# Mutations in a nanobody against the Pur operon repressor

Target, Pur operon repressor (possibly a single domain of it): MKRAERVAAIIKILSDTPNKLYSLNYFCSLFDAAKSSISEDLQTARQTLQSVDLGIIQTIAGAGGGVKYIPHISDESCRQLQDELCEKLRDSSRILGGGFLYTSDIMFDSDIARRAATVFARKFQNYQAEYVATIETKGIPIATMTAHMLNVPMIVIRRESKISEGSTLSINYFSGSSDRVQKMSVSKRAVAPGSKVLIIDDFMRAGGSVKGIKDILGEFDAEIVGTGIVIASTEPDTKKIQDYCTLLYLGKVDENTKEIQVYSNCQIF

Starting binder, a nanobody numbered sequentially along the chain: DVQLQESGGGLVQAGGSLRLSCAASGSITSALAVGWWRQAPGKEREFVARIFSYGMISLADSVKGRFTISIDSAENTLALQMNRLKPEDTAVYYCFALYDDNYWGQGTQVTVSS

Backbone model:
Amino acid sequence: MKRAERVAAIIKILSDTPNKLYSLNYFCSLFDAAKSSISEDLQTARQTLQSVDLGIIQTIAGAGGGVKYIPHISDESCRQLQDELCEKLRDSSRILGGGFLYTSDIMFDSDIARRAATVFARKFQNYQAEYVATIETKGIPIATMTAHMLNVPMIVIRRESKISEGSTLSINYFSGSSDRVQKMSVSKRAVAPGSKVLIIDDFMRAGGSVKGIKDILGEFDAEIVGTGIVIASTEPDTKKIQDYCTLLYLGKVDENTKEIQVYSNCQIF
Amino acid sequence: DVQLQESGGGLVQAGGSLRLSCAASGSITSALAVGWWRQAPGKEREFVARIFSYGMISLADSVKGRFTISIDSAENTLALQMNRLKPEDTAVYYCFALYDDNYWGQGTQVTVSS
């Protein structure tokens, strides 16, 4: 294989498997090439990705070290995503009443999910998450993509009914948005005890669901290392959780004037 | 039903090393996670080190740089190499594995004298 061909393959392999650690010997064996040649190829790959702002190749020194790809989104690309989402959300046909907006088309758009997940991957890259957790249903696409980018498994927590498989753990929580007690369920085998968990979800109003997720994962002695939200309502002022990062804020939704107050979080990075 | 058996504990002077081993009746590489926890007298059990089935290794901050966790798949054993031991490392060390449920060993005593 020629050098240009090895560099192309290296970039593809690394970028398709974000945060997966590869030894230099892996590439030496794959390409039947000397370690010094692979080291030069990796340097070229790193410089190439840096020059076009398409990610970071990180070297991990020492025994058991190697290289991995770190997903990245520039501040400008993040702002472009936020502006695009705000524009889509300002469509008055989305108003459902009670201050809620229709968002399923946005949350299930795979390109939006990937780009939002890249923001969360950049934000939470060094938070040492061992799992990503979300609650069904609209948070799943973005949580799945975030878990992929961080190279960790995803935990999906169910609502309103118990999982009918094997042993499960359930809790009750009060949902401010529905003004009633609801249930959350998760498999007892889903989470290793004492694990570090990143919560990713689509929408937060008072934070009851996020607090419910923290409570059910607390039964596994899990540490919540971060919380990423796509849209956080500015109301109520008093949240049940405080330590979160959101892409967007949703203010007043006026059903009479058809005004939708949505704006970017300019302090993510 | 999985049985876990620790070995390798004992008395060691501060700065010394010990290697703990855990033998399992089931395949260690089939577990979703395997690891080590410890409990000092009068304290709650605390996490030490863990290997996940997807390859991530996690260590408690208090042992990073000093302890190394590994699997010997040929011998079907989990190991904890403990270097530069401190009196604060004195505890009963428990082997842990997650399969269909959580499984714990009976523990092995590690005592680090000053």
């Amino acid at each position: 294989m020629k050098r240009a061909e090895r560099v192309a393959a290296i970039i593809k392999i690394l970028s398709d498997t974000p945060n997966k650690l590869y030894s230099l010997n892996y590439f030496c064996s794959l390409f039947d090439a000397a370690k010094s040649s692979i080291s030069e190829d990796l340097q070229t790959a790193r410089q190439t990705l840096q020059s076009v702002d398409l990610g970071i190749i990180q070297t991990i020194a020492g025994a058991g070290g190697g290289v991995k790809y770190i997903p990245h989104i520039s501040d400008e690309s993040c702002r472009q995503l936020q502006d695009e989402l705000c524009e889509k959300l300002r469509d008055s046909s989305r108003i459902l009443g009670g201050g809620f907006l229709y968002t399923s088309d946005i949350m299930f758009d795979s390109d939006i999910a990937r780009r939002a997940a890249t923001v969360f991957a950049r934000k939470f890259q060094n938070y040492q998450a061992e799992y990503v957790a979300t609650i069904e249903t609209k948070g799943i696409p973005i949580a799945t993509m975030t878990a992929h980018m961080l190279n960790v498994p995803m935990i999906v927590i169910r609502r309103e009914s118990k999982i009918s498989e094997g042993s499960t753990l359930s809790i009750n929580y009060f949902s401010g948005s529905s003004d009633r007690v609801q249930k959350m369920s998760v498999s007892k085998r889903a989470v290793a005890p004492g694990s570090k968990v990143l919560i990713i979800d689509d929408f937060m109003r008072a934070g009851g669901s996020v607090k419910g997720i923290k409570d059910i994962l607390g039964e596994f002695d899990a540490e919540i290392v971060g919380t990423g939200i796509v849209i956080a309502s500015t109301e109520p002022d008093t949240k049940k959780i405080q330590d979160y990062c959101t892409l967007l804020y949703l203010g007043k939704v006026d059903e009479n004037t058809k005004e939708i107050q949505v704006y970017s979080n300019c302090q993510i990075f | 039903d999985v049985q876990l058996q620790e070995s390798g504990g004992g008395l060691v002077q501060a700065g010394g090393s010990l290697r703990l081993s855990c033998a399992a009746s089931g395949s260690i590489t089939s577990a979703l996670a395997v690891g080590w926890w410890r409990q000092a007298p009068g304290k709650e059990r605390e996490f030490v080190a863990r290997i996940f089935s997807y390859g991530m290794i996690s260590l408690a901050d208090s042992v990073k740089g000093r302890f190394t966790i590994s699997i010997d798949s040929a011998e079907n054993t989990l190991a904890l190499q403990m270097n530069r031991l401190k009196p604060e490392d004195t505890a009963v060390y428990y082997c842990f594995a997650l399969y269909d449920d959580n499984y714990w060993g009976q523990g092995t005593q590690v005592t680090v004298s000053s």

Every structure and every binding effect described here is computed; none has been measured.

## Serine 58 to arginine

With the starting binder as the baseline, serine 58 to arginine is predicted to lower affinity for the target. Ser58 sits in CDR2 and hydrogen-bonds to the target's Glu130. The arginine mutant has no reliably modelled placement, so its new contacts are unknown. Arginine's charge should suit Glu130, so size is the likelier problem: a long side chain may not fit where a small one did. The baseline stays as it was.

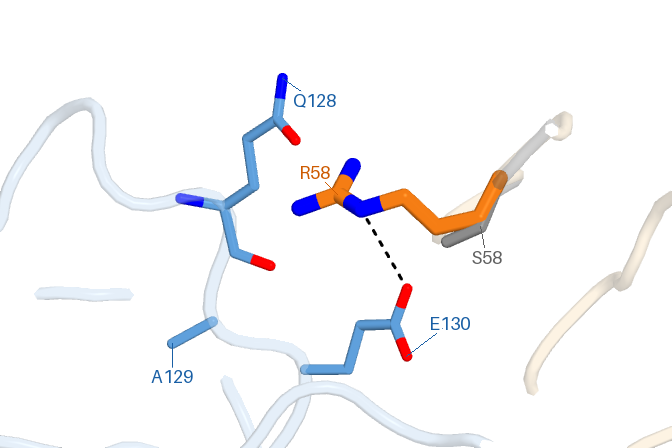
Close-up of serine 58 to arginine in orange, with the old side chain in gray and the target's Gln128, Ala129 and Glu130 in blue. The close-ups each come from a single predicted structure, whose polar contacts are dashed; some don't hold up in repeat predictions, and the text doesn't count them.

## Arginine 50 to serine

With arginine 50 to serine, the binder is predicted to hold the target less firmly. In the baseline, Arg50 of CDR2 forms a salt bridge with the target's Glu130 and hydrogen-bonds to the backbone of Pro193. The model does not settle on a trustworthy pose for the serine mutant. Serine is short and uncharged, so it cannot form that salt bridge, which probably accounts for the loss. Arg50 is kept.

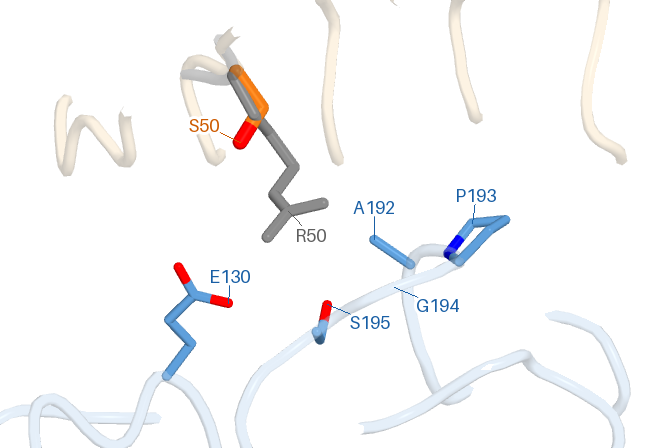
Close-up of arginine 50 to serine, laid onto the earlier design's pose, with the target's Glu130, Ala192, Pro193, Gly194 and Ser195.

## Phenylalanine 52 to leucine

In the model, phenylalanine 52 to leucine makes the binder bind the target worse. Phe52, in CDR2, lies against the target's Glu130 and Tyr131. Where Leu52 would sit is uncertain. Leucine is also nonpolar but has no aromatic ring, and the flat face that can stack beside Tyr131 may be what is missed. The baseline is unchanged.

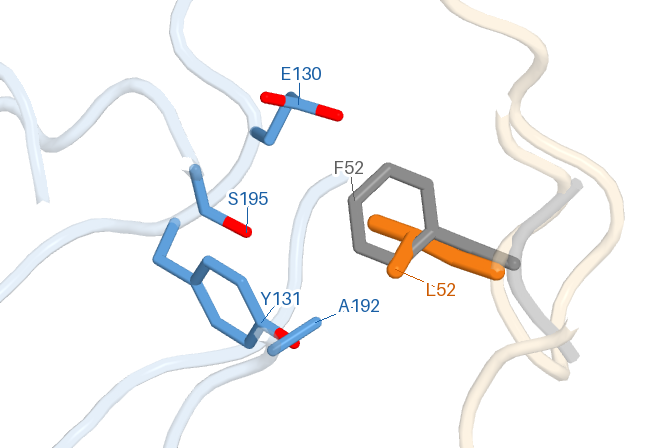
Close-up of phenylalanine 52 to leucine, with the target's Glu130, Tyr131, Ala192 and Ser195.

## Leucine 32 to phenylalanine, with arginine 50 to proline

With the same baseline, leucine 32 to phenylalanine together with arginine 50 to proline is predicted to lower affinity for the target. Leu32, in CDR1, only grazes the target's Arg189, while Arg50 holds Glu130 and the backbone of Pro193. Neither new residue is placed with confidence. Proline, like serine before it, carries no charge for Glu130, a likely part of the problem. The effect of Phe32 alone remains unknown. Neither mutation is carried forward.

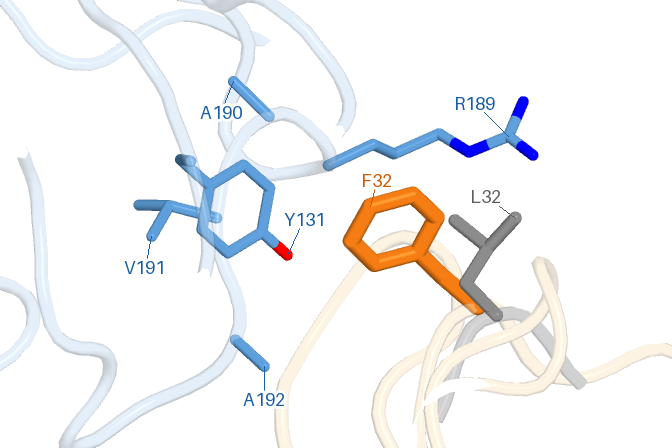
Close-up of leucine 32 to phenylalanine, with the target's Tyr131, Arg189, Ala190, Val191 and Ala192.

## Leucine 98 to arginine, with asparagine 102 to lysine

With leucine 98 to arginine and asparagine 102 to lysine, the binder is predicted to hold the target less firmly. Both residues are in CDR3: Leu98 rests on the target's Ala192 and Asn102 on Pro193. The model gives no dependable view of either replacement. The pair adds two positive charges close to the target's own Lys188 and Arg189, so repulsion is a plausible cause, though the two mutations cannot be separated. The baseline stands.

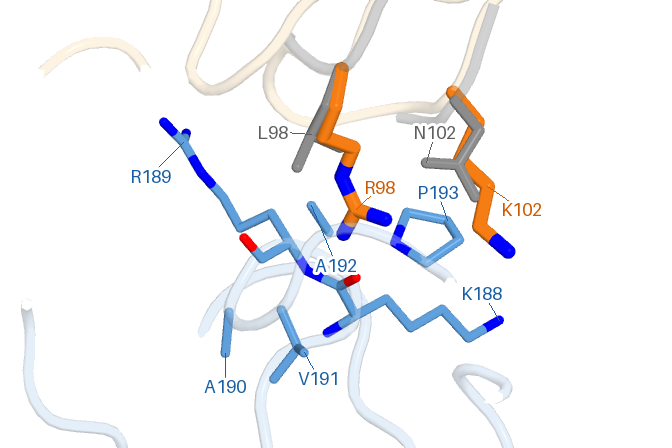
Close-up of leucine 98 to arginine and asparagine 102 to lysine, laid onto the earlier design's pose, with the target's Lys188, Arg189, Ala190, Val191, Ala192 and Pro193.

## Phenylalanine 96 to arginine

In the model, phenylalanine 96 to arginine makes the binder bind the target worse. Phe96, in CDR3, covers the target's Pro193. The position of Arg96 is not resolved. Pro193 is nonpolar and offers a charged side chain no partner, so replacing an aromatic ring with arginine probably costs a good hydrophobic contact. Phe96 remains in the baseline.

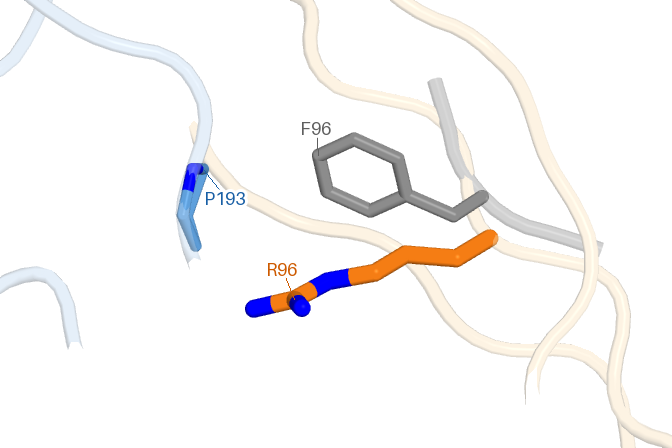
Close-up of phenylalanine 96 to arginine, with the target's Pro193.

## Arginine 50 to lysine

With the starting binder still the baseline, arginine 50 to lysine is predicted to raise affinity for the target. Lys50 keeps the salt bridge with the target's Glu130. Its backbone partner shifts from Pro193 to Gly194, and it gains a hydrogen bond and packing at Ser195. Elsewhere, the binder's Trp37 now touches Asp221, Leu98 touches Arg189 and Trp104 touches Pro193. The likely reason is that lysine preserves the positive charge while reaching more of the target. This mutant becomes the new baseline.

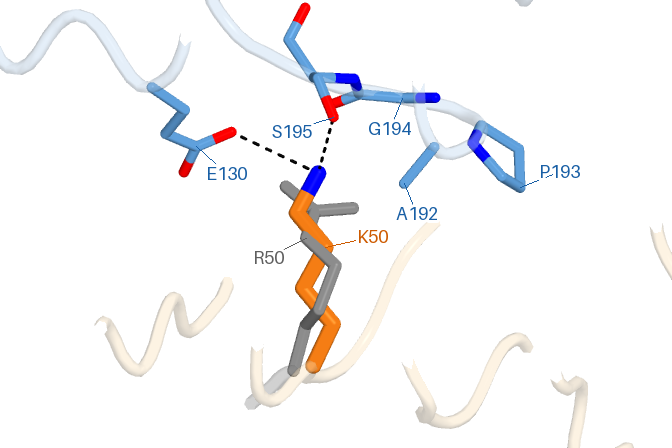
Close-up of arginine 50 to lysine, with the target's Glu130, Ala192, Pro193, Gly194 and Ser195.

## Leucine 98 to glutamine, with aspartate 100 to glycine

With leucine 98 to glutamine and aspartate 100 to glycine, the binder is predicted to hold the target less firmly. Leu98 had packed against the target's Arg189 and Ala192; Gln98 instead contacts Pro193, with a hydrogen bond to its backbone. Asp100, also in CDR3, lightly touched Arg189, and Gly100 makes only slight contact with Lys188 and Pro193. The binder's Trp37 loses Pro193 and Gly194. Swapping a nonpolar side chain for a polar one may weaken the packing here, but the pair hides each mutation's share. The Lys50 baseline stays.

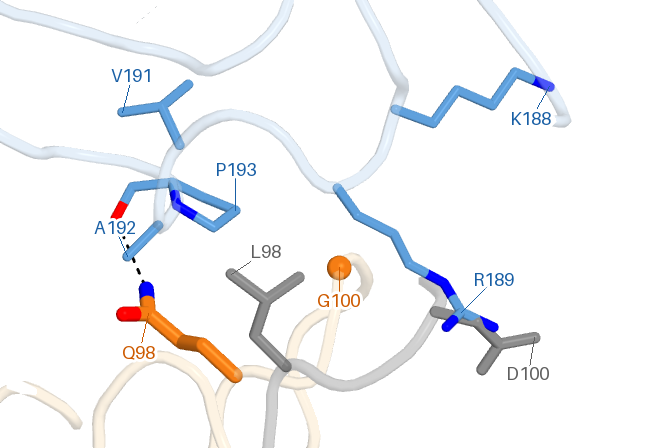
Close-up of leucine 98 to glutamine and aspartate 100 to glycine, with the target's Lys188, Arg189, Val191, Ala192 and Pro193.

## Tyrosine 54 to lysine, with aspartate 101 to tryptophan

In the model, tyrosine 54 to lysine together with aspartate 101 to tryptophan makes the binder bind the target worse. Tyr54, in CDR2, packs against the target's Val152 and Pro153 and hydrogen-bonds to the backbone of Glu130; Lys54 keeps no lasting contact. In CDR3, Asp101 had brushed Lys188, and Trp101 packs against it. The new tryptophan contact evidently does not make up the difference. Losing an aromatic side chain beside two nonpolar residues is a likely contributor, though the mutations were not tested apart. Neither is kept.

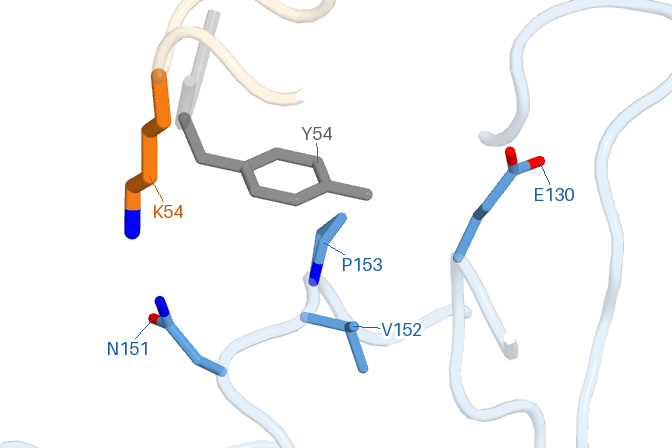
Close-up of tyrosine 54 to lysine, with the target's Glu130, Asn151, Val152 and Pro153.

## Leucine 98 to glutamine, with aspartate 101 to glycine

Against the Lys50 baseline, leucine 98 to glutamine with aspartate 101 to glycine is predicted to lower affinity for the target by a large margin. Leu98 packs on the target's Arg189 and Ala192, and Asp101 lies near Lys188. No clear pose emerges for the mutant. It gives up a nonpolar side chain and a negative charge near a lysine; either loss, or both, could matter. The baseline does not change.

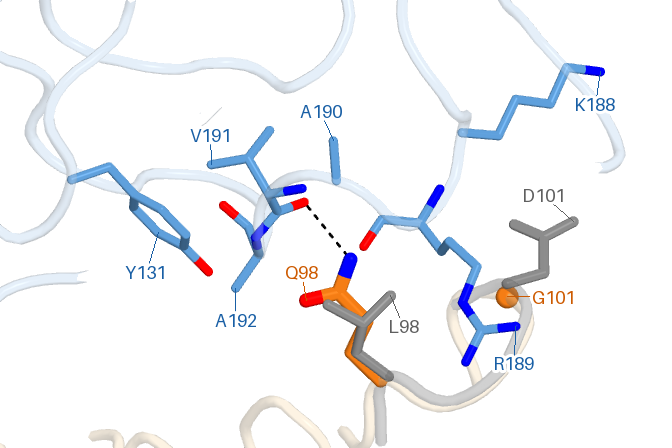
Close-up of leucine 98 to glutamine and aspartate 101 to glycine, with the target's Tyr131, Lys188, Arg189, Ala190, Val191 and Ala192.

## Methionine 56 to arginine

With methionine 56 to arginine, the binder is predicted to hold the target more firmly. Met56, in CDR2, packs against the target's Glu130. Arg56 keeps that packing and adds hydrogen bonds to the backbones of Gln128 and Ala129. A positive, hydrogen-bonding side chain probably suits this spot, next to an acidic residue, better than an uncharged one. Arg56 joins Lys50 in the new baseline.

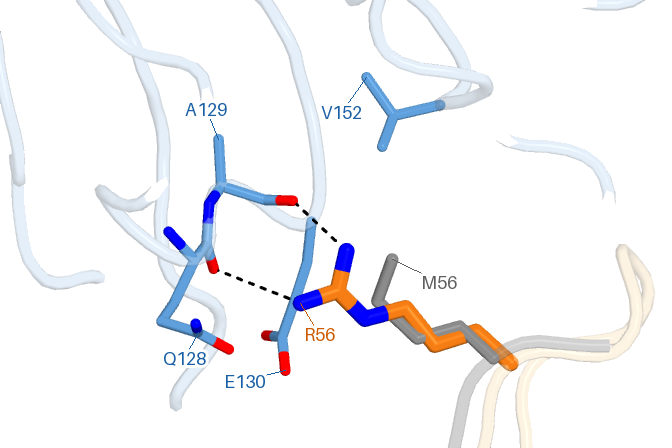
Close-up of methionine 56 to arginine, with the target's Gln128, Ala129, Glu130 and Val152.

## Arginine 56 to asparagine, with tyrosine 99 to aspartate

In the model, arginine 56 to asparagine together with tyrosine 99 to aspartate makes the binder bind the target far worse. Arg56 had just supplied the contacts with Gln128, Ala129 and Glu130, while Tyr99, in CDR3, only skims the target's Arg189. The mutant's contacts cannot be read with confidence. Asparagine is shorter and uncharged, which may explain part of the drop; the share due to Asp99 is unclear. The baseline keeps Arg56 and Tyr99.

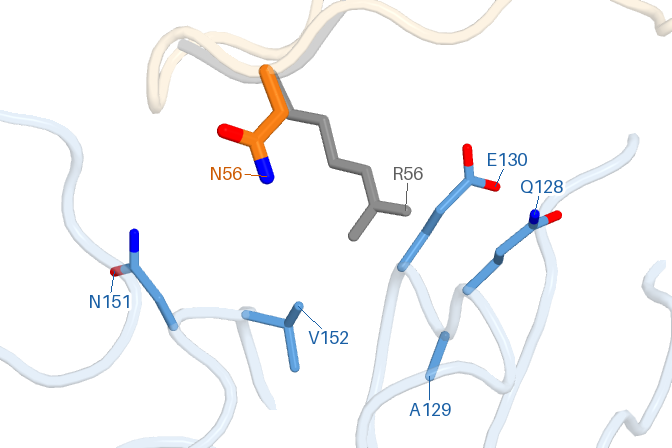
Close-up of arginine 56 to asparagine, with the target's Gln128, Ala129, Glu130, Asn151 and Val152.

## Leucine 98 to glycine, with aspartate 101 to glutamate

With the Lys50 and Arg56 mutant as the baseline, leucine 98 to glycine with aspartate 101 to glutamate is predicted to lower affinity for the target greatly. Leu98 loses its packing on Arg189 and Ala192, and residue 101 loses its contact with Lys188. The binder's Trp37 also comes away from Pro193, Gly194 and Asp221. Glycine has no side chain to fill the space leucine occupied, a probable factor, although the pair leaves the blame shared. The baseline holds.

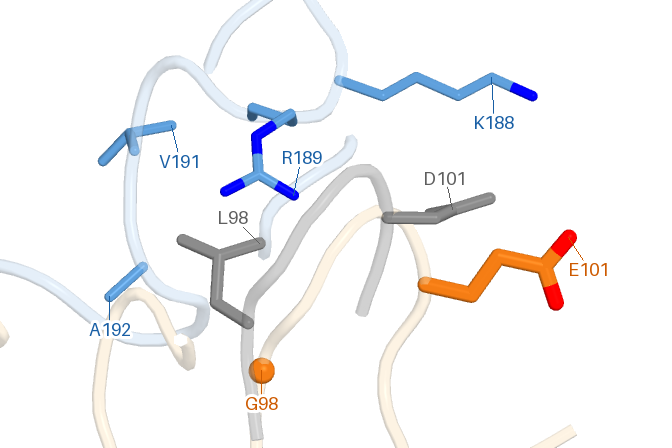
Close-up of leucine 98 to glycine and aspartate 101 to glutamate, with the target's Lys188, Arg189, Val191 and Ala192.

## Leucine 32 to tyrosine, with serine 53 to aspartate

With leucine 32 to tyrosine and serine 53 to aspartate, the binder is predicted to hold the target more firmly. Tyr32, in CDR1, packs on the target's Arg189 just as Leu32 did. Residue 53, in CDR2, has no lasting target contact before or after. The listed contacts therefore do not explain the gain, and it cannot be assigned to either mutation. Both enter the new baseline.

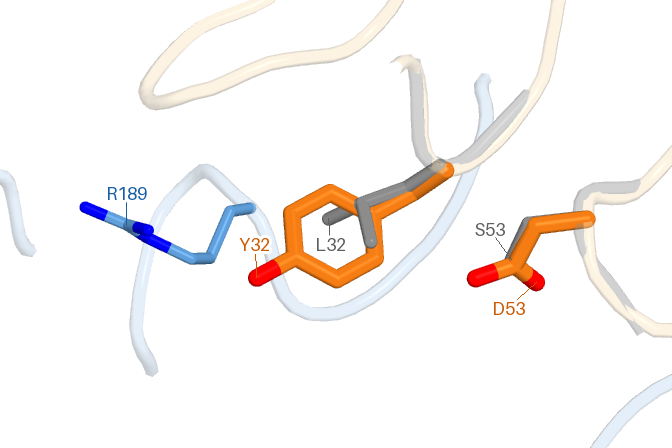
Close-up of leucine 32 to tyrosine and serine 53 to aspartate, with the target's Arg189.

## Aspartate 100 to leucine

In the model, aspartate 100 to leucine makes the binder bind the target far worse. Asp100, in CDR3, lies lightly against the target's Ser167, Lys188 and Arg189. Leu100 packs more fully on Arg189, yet the binder's Arg56 loses Gln128 and Glu130, and Asp101 loses Lys188. Removing a negative charge beside two basic residues is a likely cause. Asp100 stays.

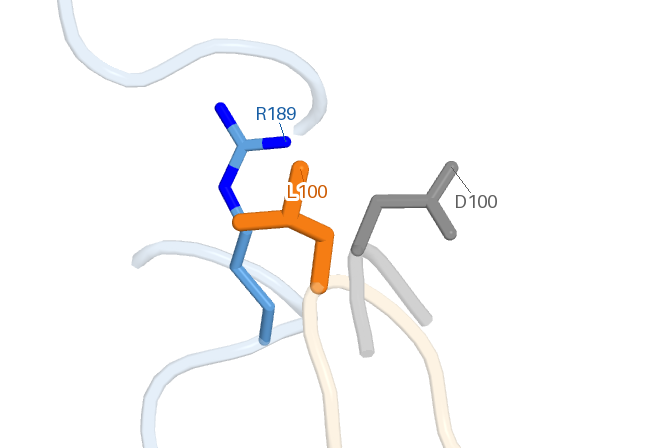
Close-up of aspartate 100 to leucine, with the target's Arg189.

## The best design

The best design is the baseline that carries Tyr32, Lys50, Asp53 and Arg56. It is predicted to bind far better than the starting binder, with moderate confidence in its modelled interface.

Final binder: DVQLQESGGGLVQAGGSLRLSCAASGSITSAYAVGWWRQAPGKEREFVAKIFDYGRISLADSVKGRFTISIDSAENTLALQMNRLKPEDTAVYYCFALYDDNYWGQGTQVTVSS

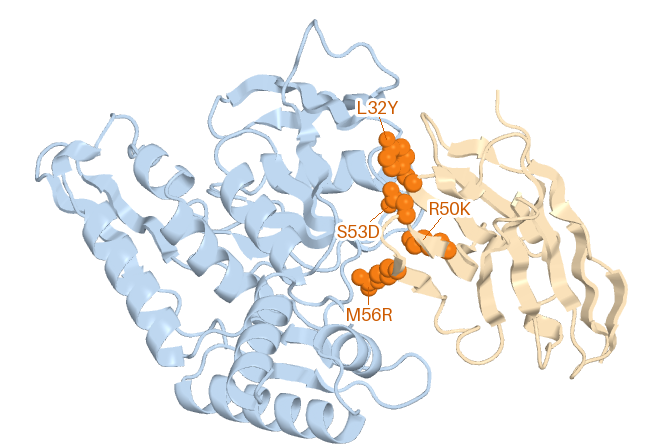
The whole final complex, with the target in pale blue, the binder in pale orange and the side chains that differ from the start as orange spheres.

## What this target wants from a binder

The predictions favor a CDR2 that answers the target's Glu130. Position 50 needs a positive charge, with lysine preferred to arginine; serine fails there, and proline fails in a pair. Position 56 favors arginine over methionine. Position 58 favors small, polar serine over arginine, so added positive charge does not help everywhere around Glu130. Phenylalanine suits position 52 better than leucine, and tyrosine at 54 appears useful beside Val152 and Pro153, though its replacement was tested only in a pair.

In CDR3, the predictions favor an aromatic side chain at 96, against Pro193, and leucine at 98, near Ala192 and Arg189. Arginine, glutamine and glycine at 98 all fare worse, but always alongside another mutation. Near Lys188 and Arg189, aspartate at 100 is clearly preferred to leucine. Aspartate at 101 also looks worth keeping, with less certainty because every change there came in a pair. Tyrosine 32 and aspartate 53 are supported only together.

What to avoid, on these predictions, is losing the positive charge at 50, putting arginine over Pro193 at 96, or trading the acidic residue at 100 for a nonpolar one.